The target is a DUF1579 domain-containing protein from an Acidobacteriota bacterium.

Target sequence: MTRLILALTMALFALPATTSTEEEAQLKGSGVLNRYLGTWQARTVMSPTKLVPREYDETATQEVKWVLSNHYLEVTSIGESQDSRDMINYADGSYHRFNFTSEGDSSYWIGDWQDDRQTMVWKMDLGIISGLLTEHFLSTDEIDVTLVLRDAAGNIIIQAQTTQSRTETQ

Starting minibinder sequence: MDLKELAESKMKEVQKMIDDGEDPEDIFEFMQKQYKKLKEEAEDDDDDEDVLELLQEFKQVVSIFRRIVRFRRRNR

Here is the predicted structure of the unmutated complex.
Amino acid sequence: MTRLILALTMALFALPATTSTEEEAQLKGSGVLNRYLGTWQARTVMSPTKLVPREYDETATQEVKWVLSNHYLEVTSIGESQDSRDMINYADGSYHRFNFTSEGDSSYWIGDWQDDRQTMVWKMDLGIISGLLTEHFLSTDEIDVTLVLRDAAGNIIIQAQTTQSRTETQ
Amino acid sequence: MDLKELAESKMKEVQKMIDDGEDPEDIFEFMQKQYKKLKEEAEDDDDDEDVLELLQEFKQVVSIFRRIVRFRRRNR
């Protein structure tokens, strides 16, 4: 009787703790996305590459908010050359980013948050093209972003640097 | 040649075009034509999950070259 009661009690406490730990990880992971919230001004400088031999310098405004019952973070970007919308969530232990543009383009990136470096690292792999998009949160109001797309031989196809600054218009 | 092998072959051809330094607009037009043909064959033939995945990847590569061509055109 005593040993059976003890074993049953231990199982009951173990089950809630396991579920609570998984829920804590989901909340912590999803909570990282709050860093993006608000309105931003972005300035992007594209460096010359073999395929794009000229430098480009463009600006955009971005609005970031939770949508769909806080299941997704929506990034709306209005730029000089195109508009875009990204949908971002945290699920199954990683971050997922879906990008859609006003030109009908789309892309999908998988993200990994590196807390010790305050950096989100997005990766895309399409076989002959791979992408690395790194967002370094310098402060609550400033993000440095680098983008590199490479072909299968490792040549840089697209290389860009973006500075994102939070606007004061609350 | 099955659709998977054909799609992989077209991707290798695109890489060769990049290596050879072909004009990005010509690469984009080639890819767009090949994607259209592959999509039509996939709709008329077997629904292989591996083929559908390769088509989606091909479509994203087309999108990247579309962006490259747009950047080049805007600064003419």
């Amino acid at each position: 009787m005593t040993r059976l009661i003890l074993a049953l009690t231990m199982a009951l406490f173990a089950l809630p703790a396991t579920t609570s730990t998984e829920e804590e990880a989901q909340l912590k992971g999803s909570g990282v996305l709050n860093r993006y919230l608000g309105t931003w001004q972005a300035r992007t400088v594209m460096s010359p590459t073999k395929l794009v031999p000229r430098e480009y310098d463009e600006t955009a405004t971005q609005e970031v908010k939770w949508v769909l019952s806080n299941h997704y973070l929506e990034v709306t970007s209005i730029g000089e050359s195109q508009d875009s919308r990204d949908m971002i969530n945290y699920a199954d232990g990683s971050y997922h980013r879906f990008n859609f543009t006003s030109e009908g383009d789309s892309s999908y990136w998988i993200g990994d948050w590196q807390d010790d470096r305050q950096t989100m690292v997005w990766k895309m792999d399409l076989g002959i093209i791979s992408g690395l998009l790194t967002e370094h949160f310098l402060s609550t109001d400033e993000i440095d972003v680098t983008l590199v797309l490479r072909d299968a031989a490792g040549n840089i196809i697209i290389q860009a640097q973006t500075t994102q600054s939070r606007t004061e218009t609350q | 040649m099955d659709l998977k092998e054909l799609a992989e072959s077209k991707m290798k051809e695109v890489q060769k075009m990049i290596d050879d330094g072909e004009d990005p607009e010509d690469i984009f037009e080639f890819m767009q034509k090949q994607y259209k043909k592959l999509k039509e064959e996939a709709e008329d033939d077997d629904d292989d999950e591996d083929v559908l995945e390769l088509l989606q990847e091909f479509k994203q590569v087309v999108s990247i070259f579309r962006r490259i061509v747009r950047f080049r055109r805007r600064n003419r």

All structures and binding effects described here are computed predictions, not experimental measurements.

## Variant 1

Q: Might the binder be expected to bind more poorly with F71V and N75L?

A: No; it is predicted to bind far better. Both positions lie in the binder's third helix. V71 still touches target M46 and Y56, though the backbone hydrogen bond from F71 to Y56 is lost. L75 keeps the asparagine's contacts with target R54 and Y56 and adds P53. Aliphatic side chains may suit this largely nonpolar patch, but neither substitution is tested alone. This variant becomes the parent.

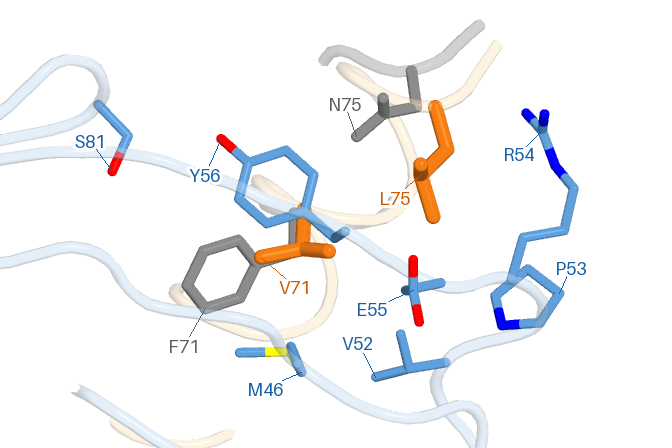
F71V and N75L near target M46, P53, R54 and Y56, with old side chains in gray, new ones in orange and target residues in blue. The close-ups each come from a single predicted structure, whose polar contacts are dashed; the text follows the consensus of the predictions, so the two can differ.

## Variant 2

Q: If you tried Q15R and V71F, what outcome would you anticipate?

A: A large decline in predicted binding. In the binder's first helix, R15 meets target I128 and A152 as glutamine did. The restored F71 meets target M46 and Y56 as valine did, but binder L75 loses its backbone hydrogen bond to target R54. The bulkier ring may unsettle this end of the helix, although R15 could also be responsible. The parent stays.

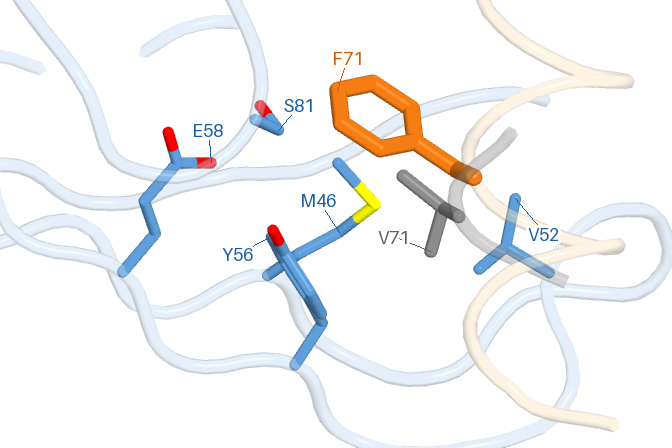
V71F beside target M46, V52 and Y56.

## Variant 3

Q: Briefly: K59Q with I68R, and predicted binding?

A: Greatly impaired, and the complex can no longer be modelled reliably. In the parent, binder K59 only grazes target G104, whereas I68 rests against target L51 and I158. A charge forced between those hydrophobic residues is the likelier cause, though the pair is not separated. Neither substitution is kept.

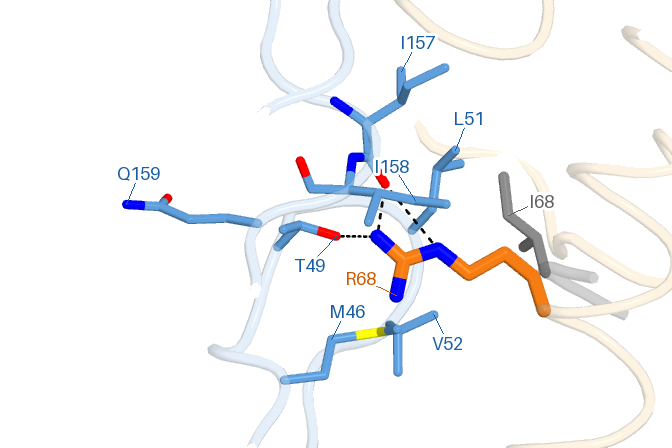
I68R near target L51, V52 and I158.

## Variant 4

Q: If the binder carried Q15I and K59L, would its predicted binding get stronger?

A: No, it would weaken greatly. Binder I15 retains target I128 but lets go of A152, and L59 finds no lasting partner. The binder's third helix also loses contacts between E57 and target L126, Q60 and target S107, and I64 and target L149. The added hydrophobic groups thus gain no new contact, and the helix seems less well seated. The parent is unchanged.

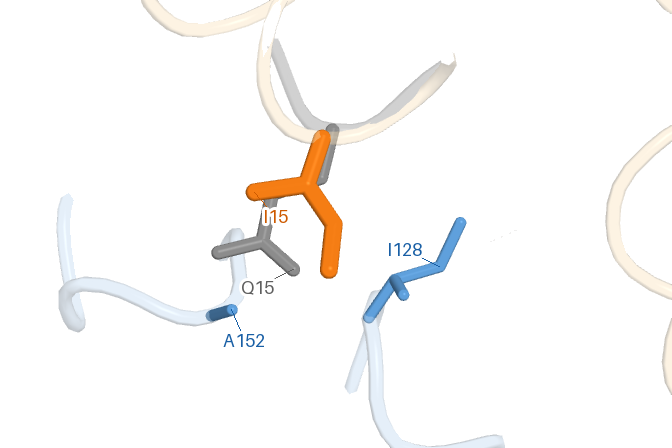
Q15I beside target I128 and A152.

## Variant 5

Q: Would R70Q and L75W leave the binder binding any differently from the parent?

A: Yes, more weakly, according to the prediction. Binder Q70 keeps the hydrogen bond to the backbone of target S81 but, being neutral, forfeits the salt bridge with E103. Binder W75 gains target V52 while losing Y56 and the backbone hydrogen bond to R54. Either loss could account for the decline, and both substitutions are dropped.

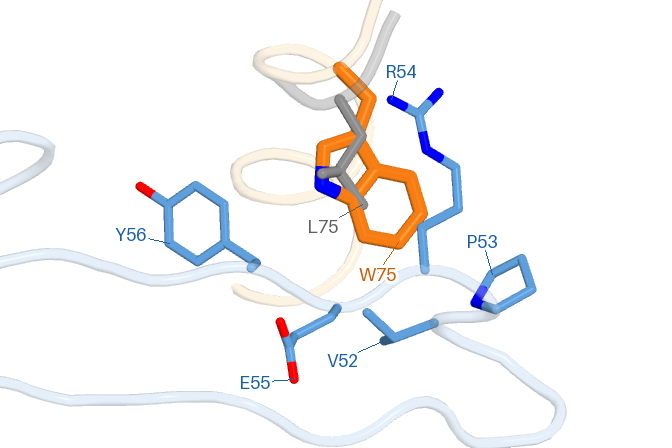
L75W near target V52, P53, R54 and Y56.

## Variant 6

Q: Might the R72Q variant be expected to bind more poorly?

A: Yes, much poorer binding is expected. Binder R72 donates a hydrogen bond to the backbone of target L51, while the shorter glutamine makes no consistent contact. Farther along the helix, binder E57, Q60 and I64 lose target L126, S107 and L149, respectively. Since this is a lone substitution, it suggests that the arginine's reach helps hold the whole helix in place. R72 stays.

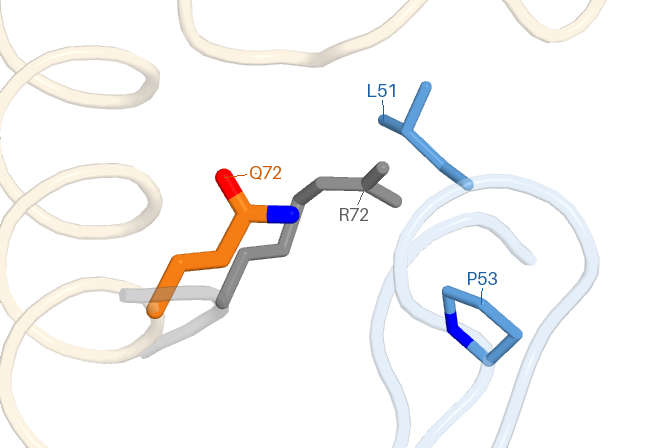
R72Q beside target L51 and P53.

## Variant 7

Q: What outcome for binding would you anticipate from I64A?

A: A steep predicted decline, with no dependable placement of the binder. Binder I64 sits in the middle of the interface against target I129 and L149. Alanine's methyl group probably leaves that hydrophobic space unfilled. The parent keeps its isoleucine.

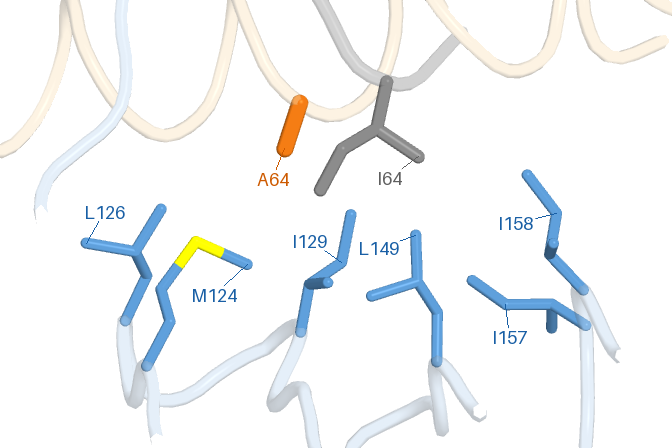
I64A near target M124, I129 and L149.

## Variant 8

Q: Briefly: R70K and predicted binding?

A: It improves. Binder K70 preserves both the salt bridge with target E103 and the hydrogen bond to the backbone of S81, while lying less closely against E103. Binder R67 gains a hydrogen bond to target S81. The slimmer lysine may leave its neighbor more room, but that bond also appears in variant 5, so it is at best a partial explanation. This variant is the new parent.

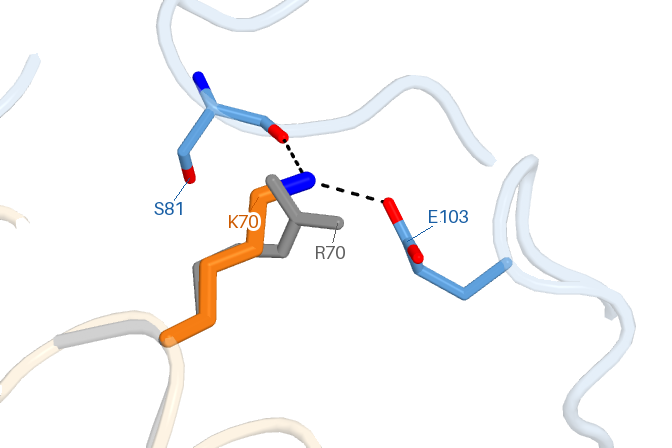
R70K beside target S81 and E103.

## Variant 9

Q: If the binder carried F65E and K70I, would it be predicted to bind more strongly?

A: No, far more weakly, and its position on the target becomes uncertain. Binder F65 covers target L51, a poor partner for a carboxylate. Isoleucine at binder position 70 can offer neither a charge to target E103 nor a side-chain hydrogen bond to S81. Both mismatches plausibly contribute, and neither substitution is carried forward.

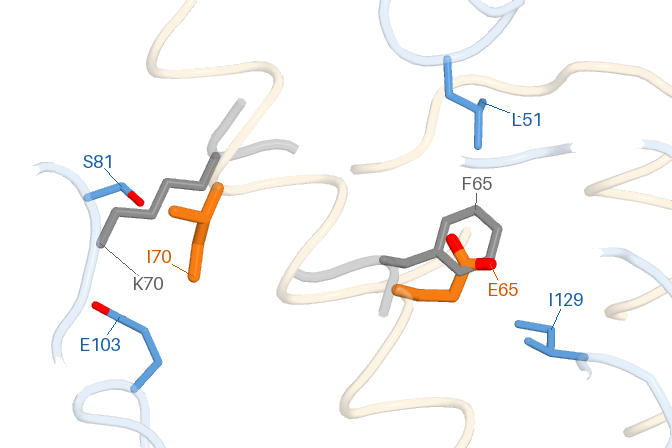
F65E and K70I near target L51, I129, S81 and E103.

## Variant 10

Q: Would M11Y and R76I change how the binder binds relative to the parent?

A: Yes, it is modelled to bind much more weakly. Binder Y11 touches target I128 as methionine did, and the terminal residue only brushes target R54 either way. Elsewhere, some contacts are gained, but binder Q60, I64 and F65 lose target S107, L149 and L51, respectively. The larger ring may displace the third helix, though the local contacts do not settle this. The parent stands.

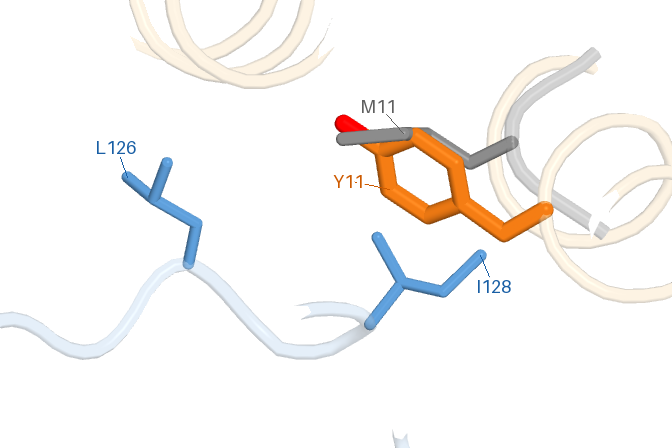
M11Y beside target L126 and I128.

## Variant 11

Q: Might the variant with Q15E and I18T be expected to bind more poorly?

A: Yes, the prediction is far poorer. Binder E15 gives up target I128 and scarcely reaches A152, while T18 loses the isoleucine's contact with target D151. The first helix thus has less hold on the target. A new negative charge may also be unwelcome here, since binder D19 is near target D151 in the starting design. Both substitutions are discarded.

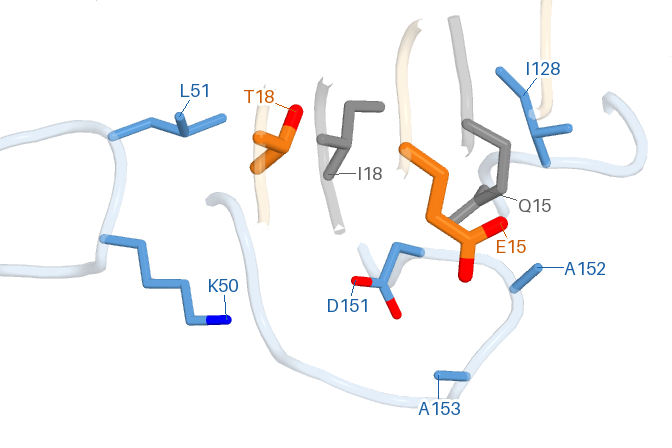
Q15E and I18T near target I128, D151 and A152.

## Variant 12

Q: If you tried K59R, what would you anticipate?

A: Essentially no change in predicted binding. Binder K59 has no persistent partner in this parent, and R59 adds a hydrogen bond to the backbone of target G104. At the exposed rim, such a bond may do little more than replace one to water. The parent retains K59.

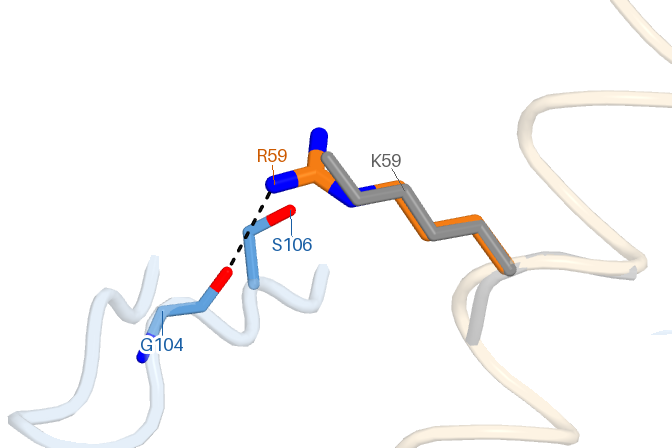
K59R beside target G104 and S106.

## Variant 13

Q: Briefly: E57K with V61I, and predicted binding?

A: Improved. Binder K57 lies against target L126 as glutamate did. Binder I61 keeps target L126 and I128 and, with its extra carbon, also reaches I129. Fuller coverage of this hydrophobic stretch is a plausible reason, but the charge reversal may help too, as the target carries D125 nearby. Both substitutions enter the parent.

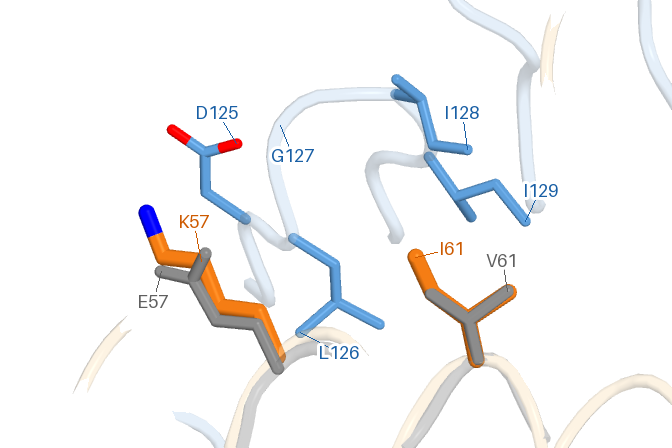
E57K and V61I near target D125, L126, I128 and I129.

## Variant 14

Q: With Q60H and I61M, would the binder's predicted binding get stronger?

A: No, it would weaken instead. Binder H60 gains target M124 but loses the glutamine's hydrogen bond to the backbone of Y108. Binder M61 touches the same target residues as isoleucine. Binder M11, Q15 and S63 also lose contacts with target I128, A152 and D105, respectively. The missing hydrogen bonds or the more flexible methionine could be the cause. The parent is kept.

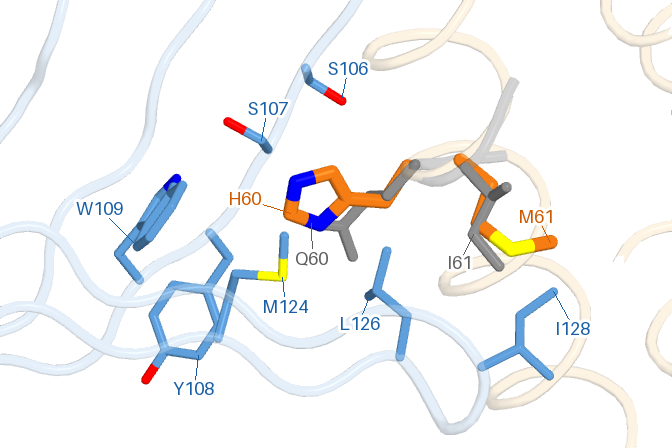
Q60H and I61M near target Y108, M124, L126 and I128.

## Variant 15

Q: Would K57P and R74H leave binding any different from the parent's?

A: Yes, it is computed to be weaker. Binder P57 still touches target L126, although proline can distort a helix. Binder H74 stays against target Y56 but loses the arginine's hydrogen bond to it, the contact with S81 and the salt bridge with E80. Histidine is shorter and mostly neutral, which fits these losses, but the proline may share the blame. Neither is adopted.

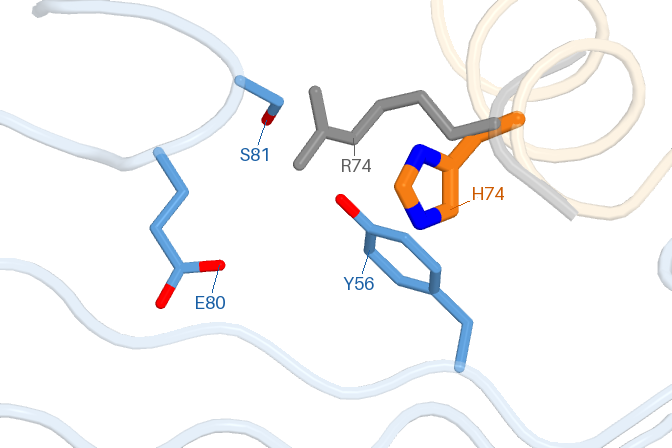
R74H beside target Y56, E80 and S81.

## What this target wants

The best design is variant 13, which carries E57K, V61I, R70K, F71V and N75L and is predicted to bind far better than the starting design.

Final sequence: MDLKELAESKMKEVQKMIDDGEDPEDIFEFMQKQYKKLKEEAEDDDDDEDVLELLQKFKQIVSIFRRIVKVRRRLR

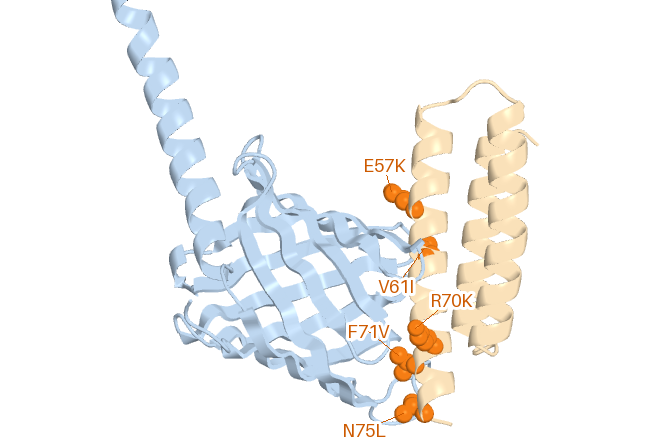
The final complex, with the target in pale blue, the binder in pale orange and side chains that differ from the start as orange spheres.

The predictions favor a binder whose third helix presents a hydrophobic stripe: I61 against target L126, I128 and I129, I64 against target I129 and L149, and F65 and I68 against target L51. The stripe continues with aliphatic V71 and L75 around target Y56. Binder M11, V14 and Q15 add cover for target I128 from the first helix.

Beside the stripe, the predictions favor long polar side chains. Binder R72 and Q60 hydrogen-bond to the target backbone at L51 and Y108, while binder R66, R67, K70 and R74 pair with target D105, E58, E103 and E80, respectively. Lysine is preferred to arginine at binder position 70, and either serves at 59.

The clearest changes to avoid in the binder are trimming I64 to alanine and replacing R72 with glutamine. Paired substitutions also argue, less directly, against charges at 65 or 68, bulky rings at 11, 71 or 75, replacing Q15, and removing the positive charge at 70 or 74.